The target is a lipoprotein.

Target sequence: MNFNNIKVNFIVAIILISGCDNLGRSSKVADVKKNQDRSMGRQIFFDSCIKNDRHGTSLYDCADPAELLSVEISEKVQKSKKGKALIESGYRQWTPENNVEIRVKVSGGVVDRRSQGGGIVFIINNIESFDVARGSGI

Starting binder: DYSGASTPEEAEEAFRELAFAFVANGNDPKKRRRYKRLARQLLRAVRRIGSEELKLIEEILEYLVLPD

Computed backbone of the complex, before any changes:
């Protein structure tokens, strides 16, 4: 409805509108796990926490960490500047004294590995942002 | 084969490659077993080098090789 008045403007406004699709539609990890079939074939956005330990990489709801969703990082993201930075921050969680909380805004899709002896895995295809905070220590 | 790392710089590079693979793909149990084997090899090399620069890497590798 607001076509008209913003030509003062900048093409920047169009770019911001494109970015908003990524910001407005966060899912909960627990809901995706509960509704796995509905999650297939959809782009899913998470504003959540990421945990990396000797068992692998998982997403969880920062406020309710009861459910873990297994993660793979896509090759595109692995090659990106943000992807490399997130991966480096991830292995800092491996030290016993380093209790680091990593909050992520990511998007991607769920794939079903159950027929291959695995489970449901979220493939991270884009990183909007992440933030590293040192926790209570130890 | 990471057992050939002989300088802190070589060990740091091997560690970054291993850590990267582990974070990105370590949920696959078959790949995780392979990465743990590589971590044990690198840990032996890191201990042989004995550099203070590698102390954090050594600690991380000791964690990674723990049983699941």
């Amino acid at each position: 409805m607001n076509f008209n008045n913003i030509k003062v403007n900048f093409i920047v406004a169009i770019i911001l509108i494109s970015g908003c699709d990524n910001l407005g539609r966060s899912s909960k990890v627990a809901d995706v796990k509960k509704n796995q079939d509905r999650s297939m074939g959809r782009q899913i956005f998470f504003d959540s926490c990421i945990k990396n330990d000797r068992h692998g990489t998982s997403l969880y709801d920062c406020a309710d960490p009861a459910e873990l969703l297994s993660v793979e990082i896509s090759e595109k993201v692995q090659k990106s500047k943000k992807g490399k930075a997130l991966i480096e921050s991830g292995y800092r969680q491996w030290t016993p004294e380093n209790n680091v909380e990593i909050r992520v805004k990511v998007s991607g899709g769920v794939v079903d590995r159950r027929s291959q002896g695995g489970g449901i895995v979220f493939i991270i295809n884009n990183i909007e942002s992440f933030d590293v905070a040192r926790g209570s220590g130890i | 084969d990471y057992s050939g790392a002989s300088t802190p710089e070589e060990a740091e590079e091997a560690f970054r490659e291993l850590a990267f693979a582990f974070v990105a793909n370590g949920n696959d149990p078959k790949k995780r077993r392979r990465y743990k084997r590589l971590a044990r090899q690198l840990l032996r090399a890191v201990r042989r080098i004995g550099s203070e620069e590698l102390k954090l890497i050594e600690e991380i590798l000791e964690y990674l090789v723990l049983p699941d």

Every structure and binding outcome here was predicted by computation, not measured.

## Design 1: N25D+P67R

The binder's Asn25 grazed target Gln78, and its Pro67 backbone hydrogen-bonded to target Arg54. Carrying N25D+P67R, the binder was predicted to be far weaker than the parent sequence, here the starting binder. No reliable pose emerged, and neither change could be singled out.

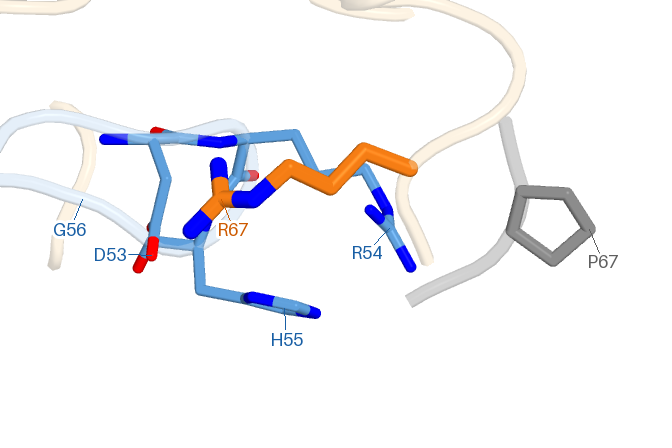
P67R overlaid on the parent pose near target Asp53 through Gly56, with the old side chain gray, the new one orange and target residues blue. In every panel, a dashed line is a polar contact in that particular model; the discussion ignores those that don't recur across predictions.

## Design 2: R32D

The binder's Arg32 lay against target His55 and hydrogen-bonded to its backbone. Once R32D was introduced, predicted binding became much weaker. The complex could not be modelled confidently, probably because short, acidic aspartate cannot replace arginine as a hydrogen-bond donor.

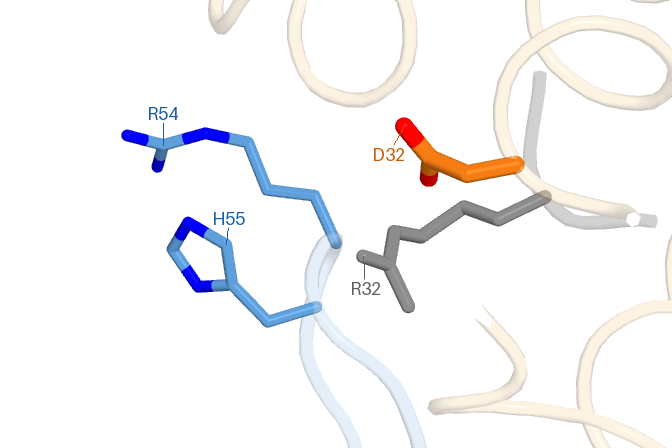
R32D overlaid on the parent pose beside target Arg54 and His55.

## Design 3: F15N+G26R

The binder's Phe15 rested on target Tyr91, while its Gly26 brushed target His55 and Gly56. Given F15N+G26R, the model expected greatly diminished binding. The pose was uncertain; lost aromatic packing or crowding at the former glycine could have been responsible.

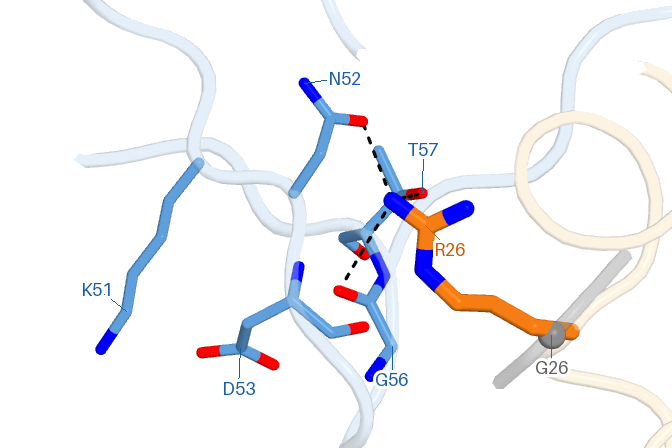
G26R near target Asn52, Asp53, Gly56 and Thr57.

## Design 4: R32E+L56I

Besides Arg32, this design altered the binder's Leu56, which skimmed target Thr95. Carrying R32E+L56I, the binder was probably far weaker than the parent sequence. It found no dependable placement. Glutamate also lacks arginine's donor groups, although L56I may have contributed.

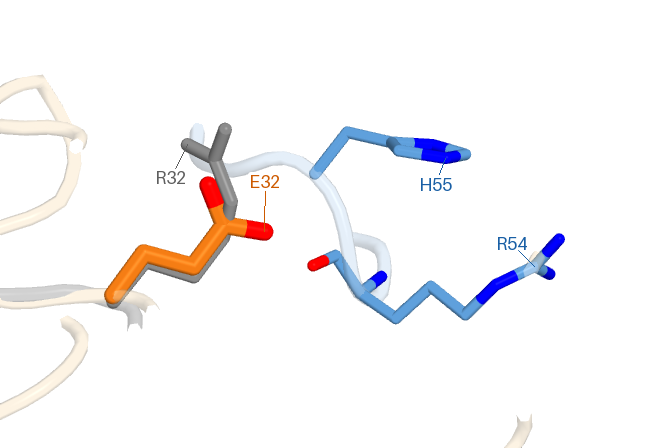
R32E overlaid on the parent pose beside target Arg54 and His55.

## Design 5: R32L+K36D

The binder's Arg32 and Lys36 shared helix 2, with Lys36 just reaching target Arg54. Once R32L+K36D was introduced, the modelled binder became much weaker. Again the pose was unresolved. Leucine cannot supply the bond to target His55 either, but K36D confounded the comparison.

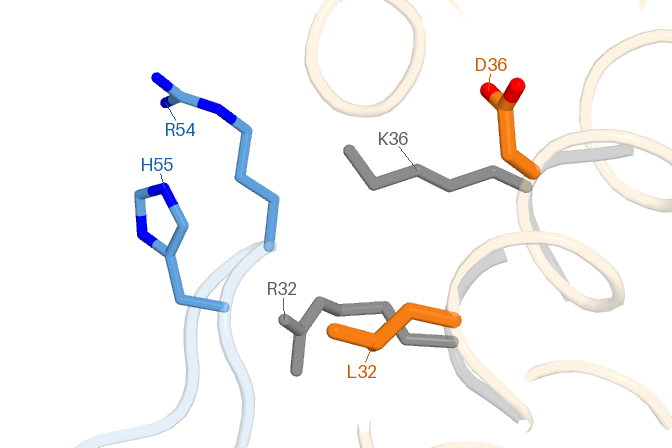
R32L+K36D overlaid on the parent pose near target Arg54 and His55.

## Design 6: V23I+L56E

In binder helix 1, Val23 nestled against target Ile87, Tyr91 and Trp94, its backbone bonding to target Thr57. Binder Leu56 was peripheral. Given V23I+L56E, the model expected improved binding, and this became the parent sequence.

Ile23 kept those contacts and added target Asn52 and Gly90, while Glu56 still only skimmed target Thr95. The extra carbon plausibly filled a hydrophobic pocket better, though the changes were not tested separately.

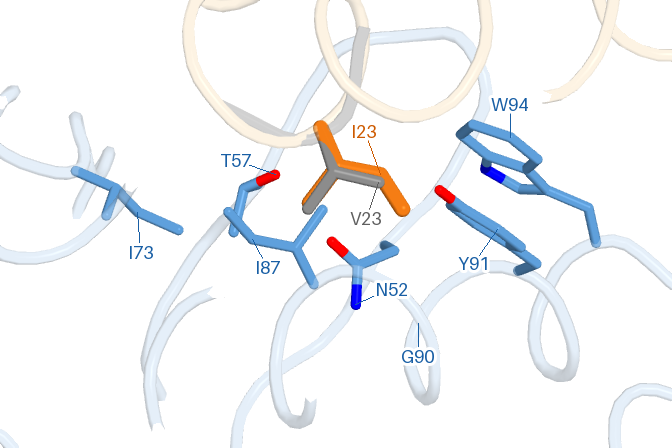
V23I among target Asn52, Thr57, Ile87, Gly90, Tyr91 and Trp94.

## Design 7: L64I

Leu64, in binder helix 3, touched target Arg54 and Trp94. Carrying L64I, the binder was probably no different in strength from the parent sequence, which was retained. Ile64 held only Trp94, and binder Tyr63 lost contacts, but binder Arg32 gained a bond to the target's Arg54 backbone, perhaps compensating.

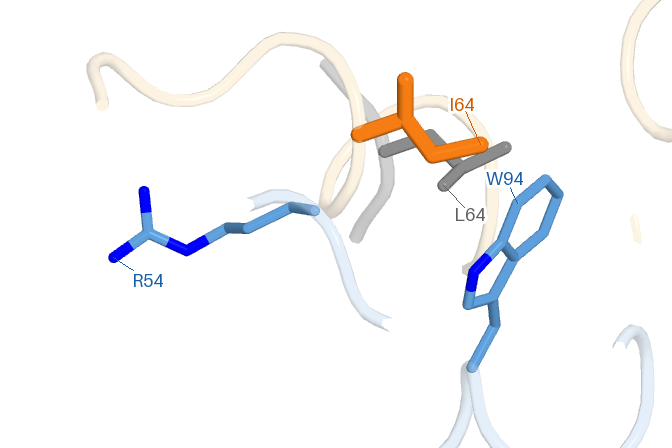
L64I beside target Arg54 and Trp94.

## Design 8: K36A

The binder's Lys36 had only marginal contact with target Arg54. Once K36A was introduced, predicted binding became weaker. Ala36 made no lasting contact. Binder Phe22 lost target Arg54 and binder Tyr63 lost target Asp53, while binder Arg32 and Leu66 gained Arg54 contacts. These mixed shifts did not clearly explain the decline.

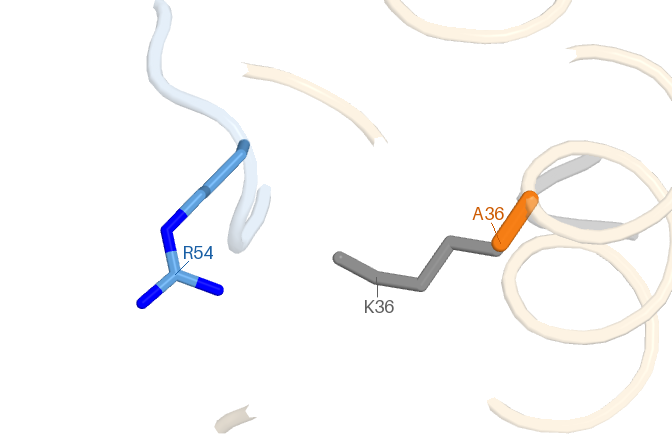
K36A near target Arg54.

## Design 9: E56Q+L64A

The binder's Glu56 grazed target Thr95, and its Leu64 leaned on target Arg54 and Trp94. Given E56Q+L64A, the model expected diminished binding. Gln56 stayed peripheral, while Ala64 lost Trp94 and scarcely reached Arg54. Since isoleucine had been tolerated, position 64 probably needed hydrophobic bulk, though E56Q could have mattered.

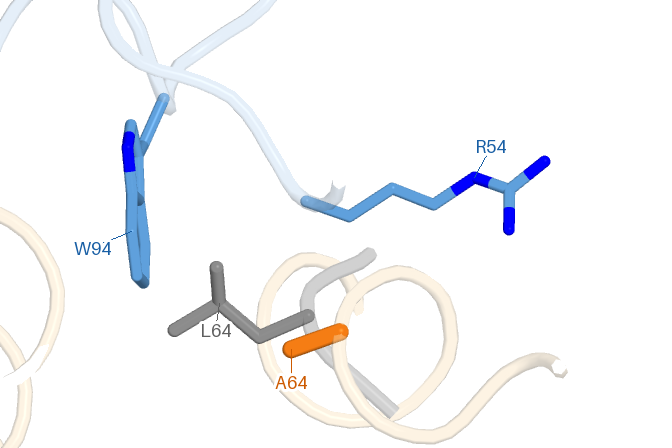
L64A beside target Arg54 and Trp94.

## Design 10: L66F

Leu66, in the binder's tail, lay against target Arg54. Carrying L66F, the binder was predicted to match the parent sequence, which was kept. Phe66 made the same contact, suggesting that the larger ring found nothing more to grip.

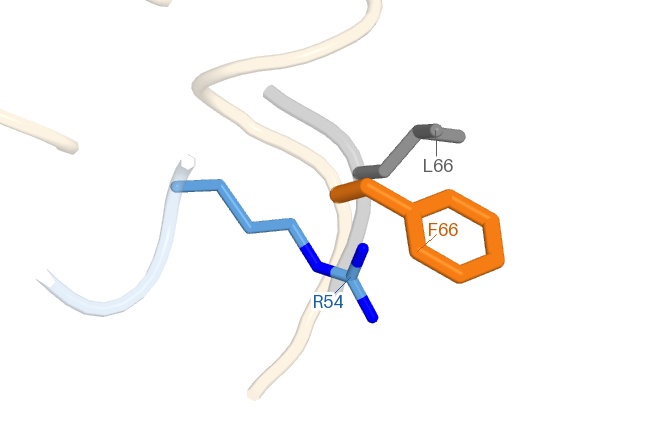
L66F beside target Arg54.

## Design 11: N27Q+D28N

In the binder's loop after helix 1, Asn27 touched target Ser70 and hydrogen-bonded to the backbones of target Thr57 and Val71. Binder Asp28 had no stable partner. Once N27Q+D28N was introduced, predicted binding became tighter, making this the parent sequence.

Gln27 kept the Thr57 bond, traded the Val71 bond for bonds to target Ser58 and Ser70, and packed against target Gly56 and Thr57. Asn28 brushed target Glu72, although binder Asn25 lost a bond to target Gln78. Either the longer amide or the removal of an acid near Glu72 could have helped.

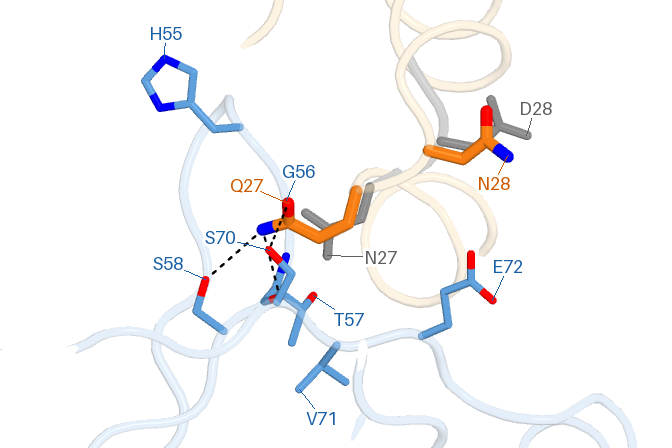
N27Q+D28N near target Gly56, Thr57, Ser58, Ser70, Val71 and Glu72.

## Design 12: R16G

Arg16, in binder helix 1, made glancing contact with target Tyr91. Given R16G, the model expected essentially unaltered binding, and the parent sequence stood. Gly16 still grazed Tyr91, so the side chain apparently contributed little in this background.

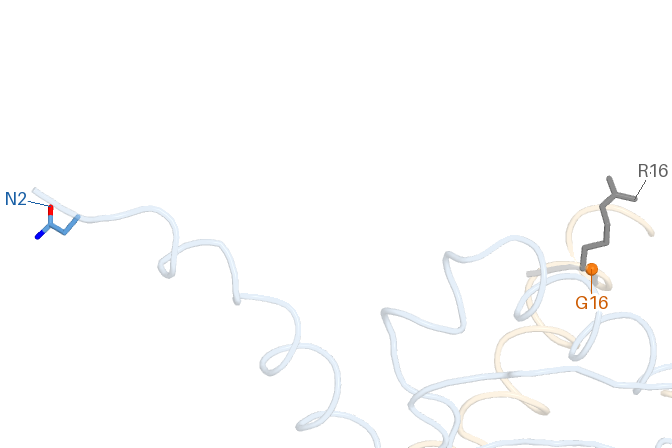
R16G with target Asn2.

## Design 13: A19F+D68Y

The binder's Ala19 sat against target Tyr91 and Trp94, and its terminal Asp68 against target His55. Carrying A19F+D68Y, the binder was probably weaker than the parent sequence. Phe19 kept both partners, but binder Ile23 lost Trp94, and Tyr68 only brushed target Arg54 and His55. The ring at 19 may have crowded its neighbor, though D68Y was not ruled out.

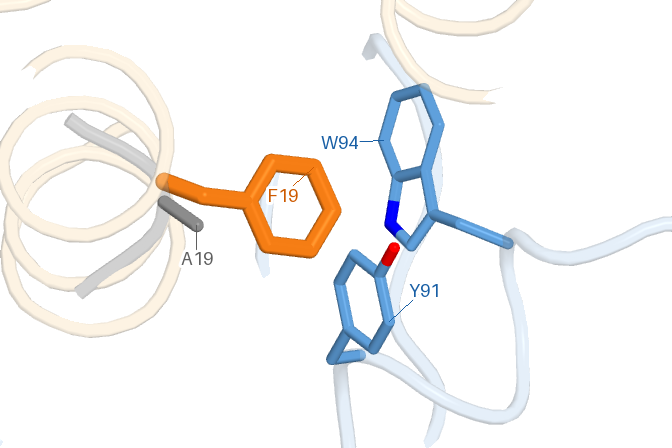
A19F against target Tyr91 and Trp94.

## Design 14: Q27E

The binder's Gln27 hydrogen-bonded to target Thr57, Ser58 and Ser70. Once Q27E was introduced, the modelled binder became far weaker. Glu27 kept the Thr57 and Ser70 bonds but lost Ser58, and binder Ile60 left target Thr95. With side-chain shape nearly unchanged, the likely cost was partly burying a charge and losing the amide's donor group.

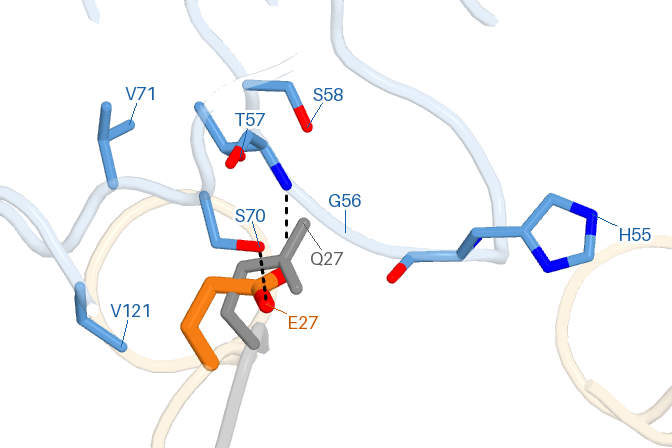
Q27E among target Gly56, Thr57, Ser58, Ser70 and Val71.

## Design 15: E12D+F20Q

In binder helix 1, Glu12 had no persistent contact, whereas Phe20 had been packed against target Gln78, Lys84 and Ile87. Given E12D+F20Q, the model expected sharply diminished binding. No trustworthy complex formed. Losing the hydrophobic ring seemed the likelier cause, although it was not isolated.

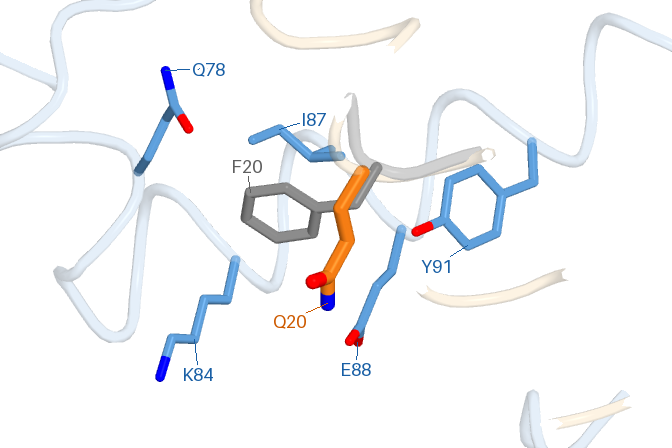
F20Q overlaid on the parent pose near target Gln78, Lys84, Ile87, Glu88 and Tyr91.

## Design 16: Y63D

Tyr63, in binder helix 3, touched target Asp53, Arg54 and Trp94 and hydrogen-bonded to the Arg54 backbone. Carrying Y63D, the binder was predicted to be stronger, and it became the parent sequence.

Asp63 formed a salt bridge with Arg54 and bonded to it through its own backbone. Elsewhere, binder Arg16 paired with target Glu88 and binder Phe15 reached Trp94, while binder Gln27 lost some contacts, including target Ser58. Charge pairing, with some resettling of the interface, probably outweighed the lost ring.

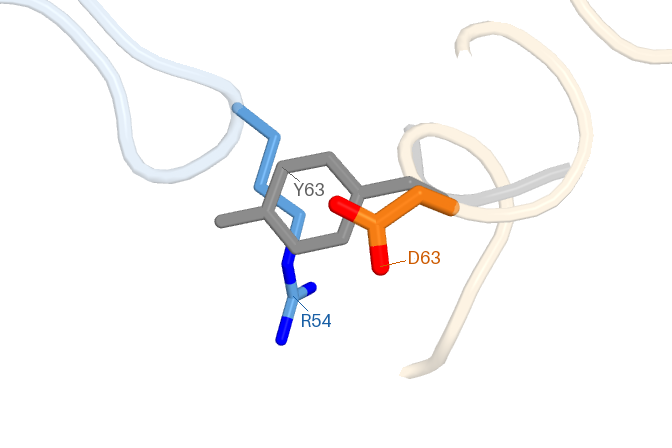
Y63D beside target Arg54, with the old binder overlaid on the new pose.

## Design 17: R32L+E56R

The binder's Arg32 still bonded to the target's His55 backbone, and its Glu56 skimmed target Thr95 and Pro96. Once R32L+E56R was introduced, predicted binding became much weaker. Arg56 settled on Pro96, but Leu32 made no sustained contact. This fitted the other Arg32 replacements, although the charge reversal at 56 may also have hurt.

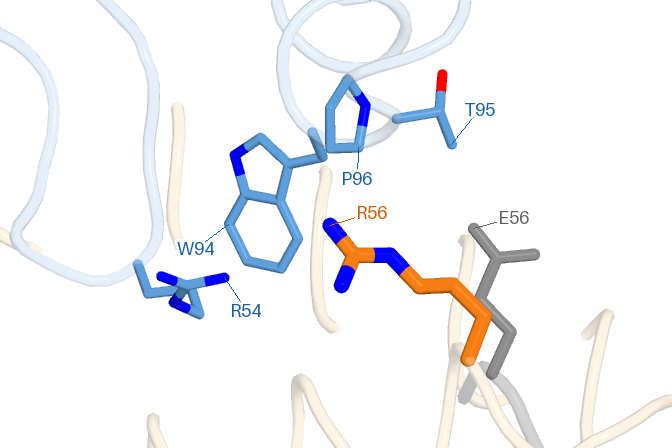
E56R near target Arg54, Trp94, Thr95 and Pro96.

## What the predictions favored

Design 16 was best overall, carrying V23I+N27Q+D28N+L56E+Y63D. It had a confidently modelled interface and far stronger predicted binding than the starting binder.

Final binder: DYSGASTPEEAEEAFRELAFAFIANGQNPKKRRRYKRLARQLLRAVRRIGSEELKEIEEILEDLVLPD

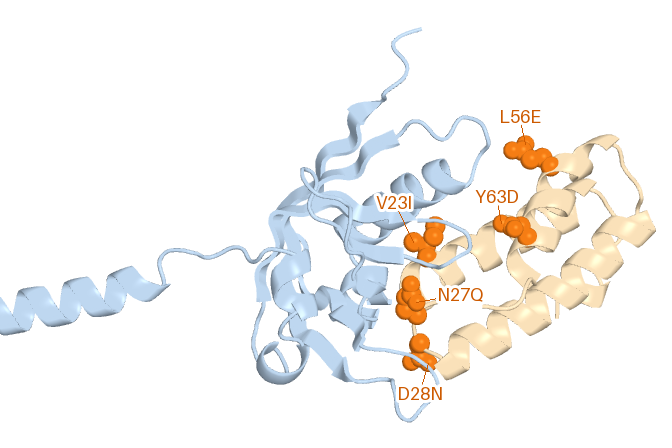
The final complex, with the target pale blue, the binder pale orange and side chains differing from the start as orange spheres.

The predictions favored a hydrophobic binder face over target Ile87, Tyr91 and Trp94: aromatic Phe15 and Phe20, small Ala19, Ile23, and leucine or isoleucine at 64. Backbone bonds from binder Ile23 and Ala24 to target Thr57 and Ile73 accompanied this packing.

Along the target's Arg54 to Thr57 stretch, they favored a neutral amide at binder position 27, arginine at 32 for the His55 backbone, and aspartate at 63 for Arg54. Lysine was preferred to alanine at binder position 36, while 66 accepted leucine or phenylalanine.

The clearest things to avoid were an acid at binder position 27 and replacing Arg32. Paired changes also argued, less firmly, against polar residues at binder positions 15 and 20, bulk at 19 or 26, and alanine at 64.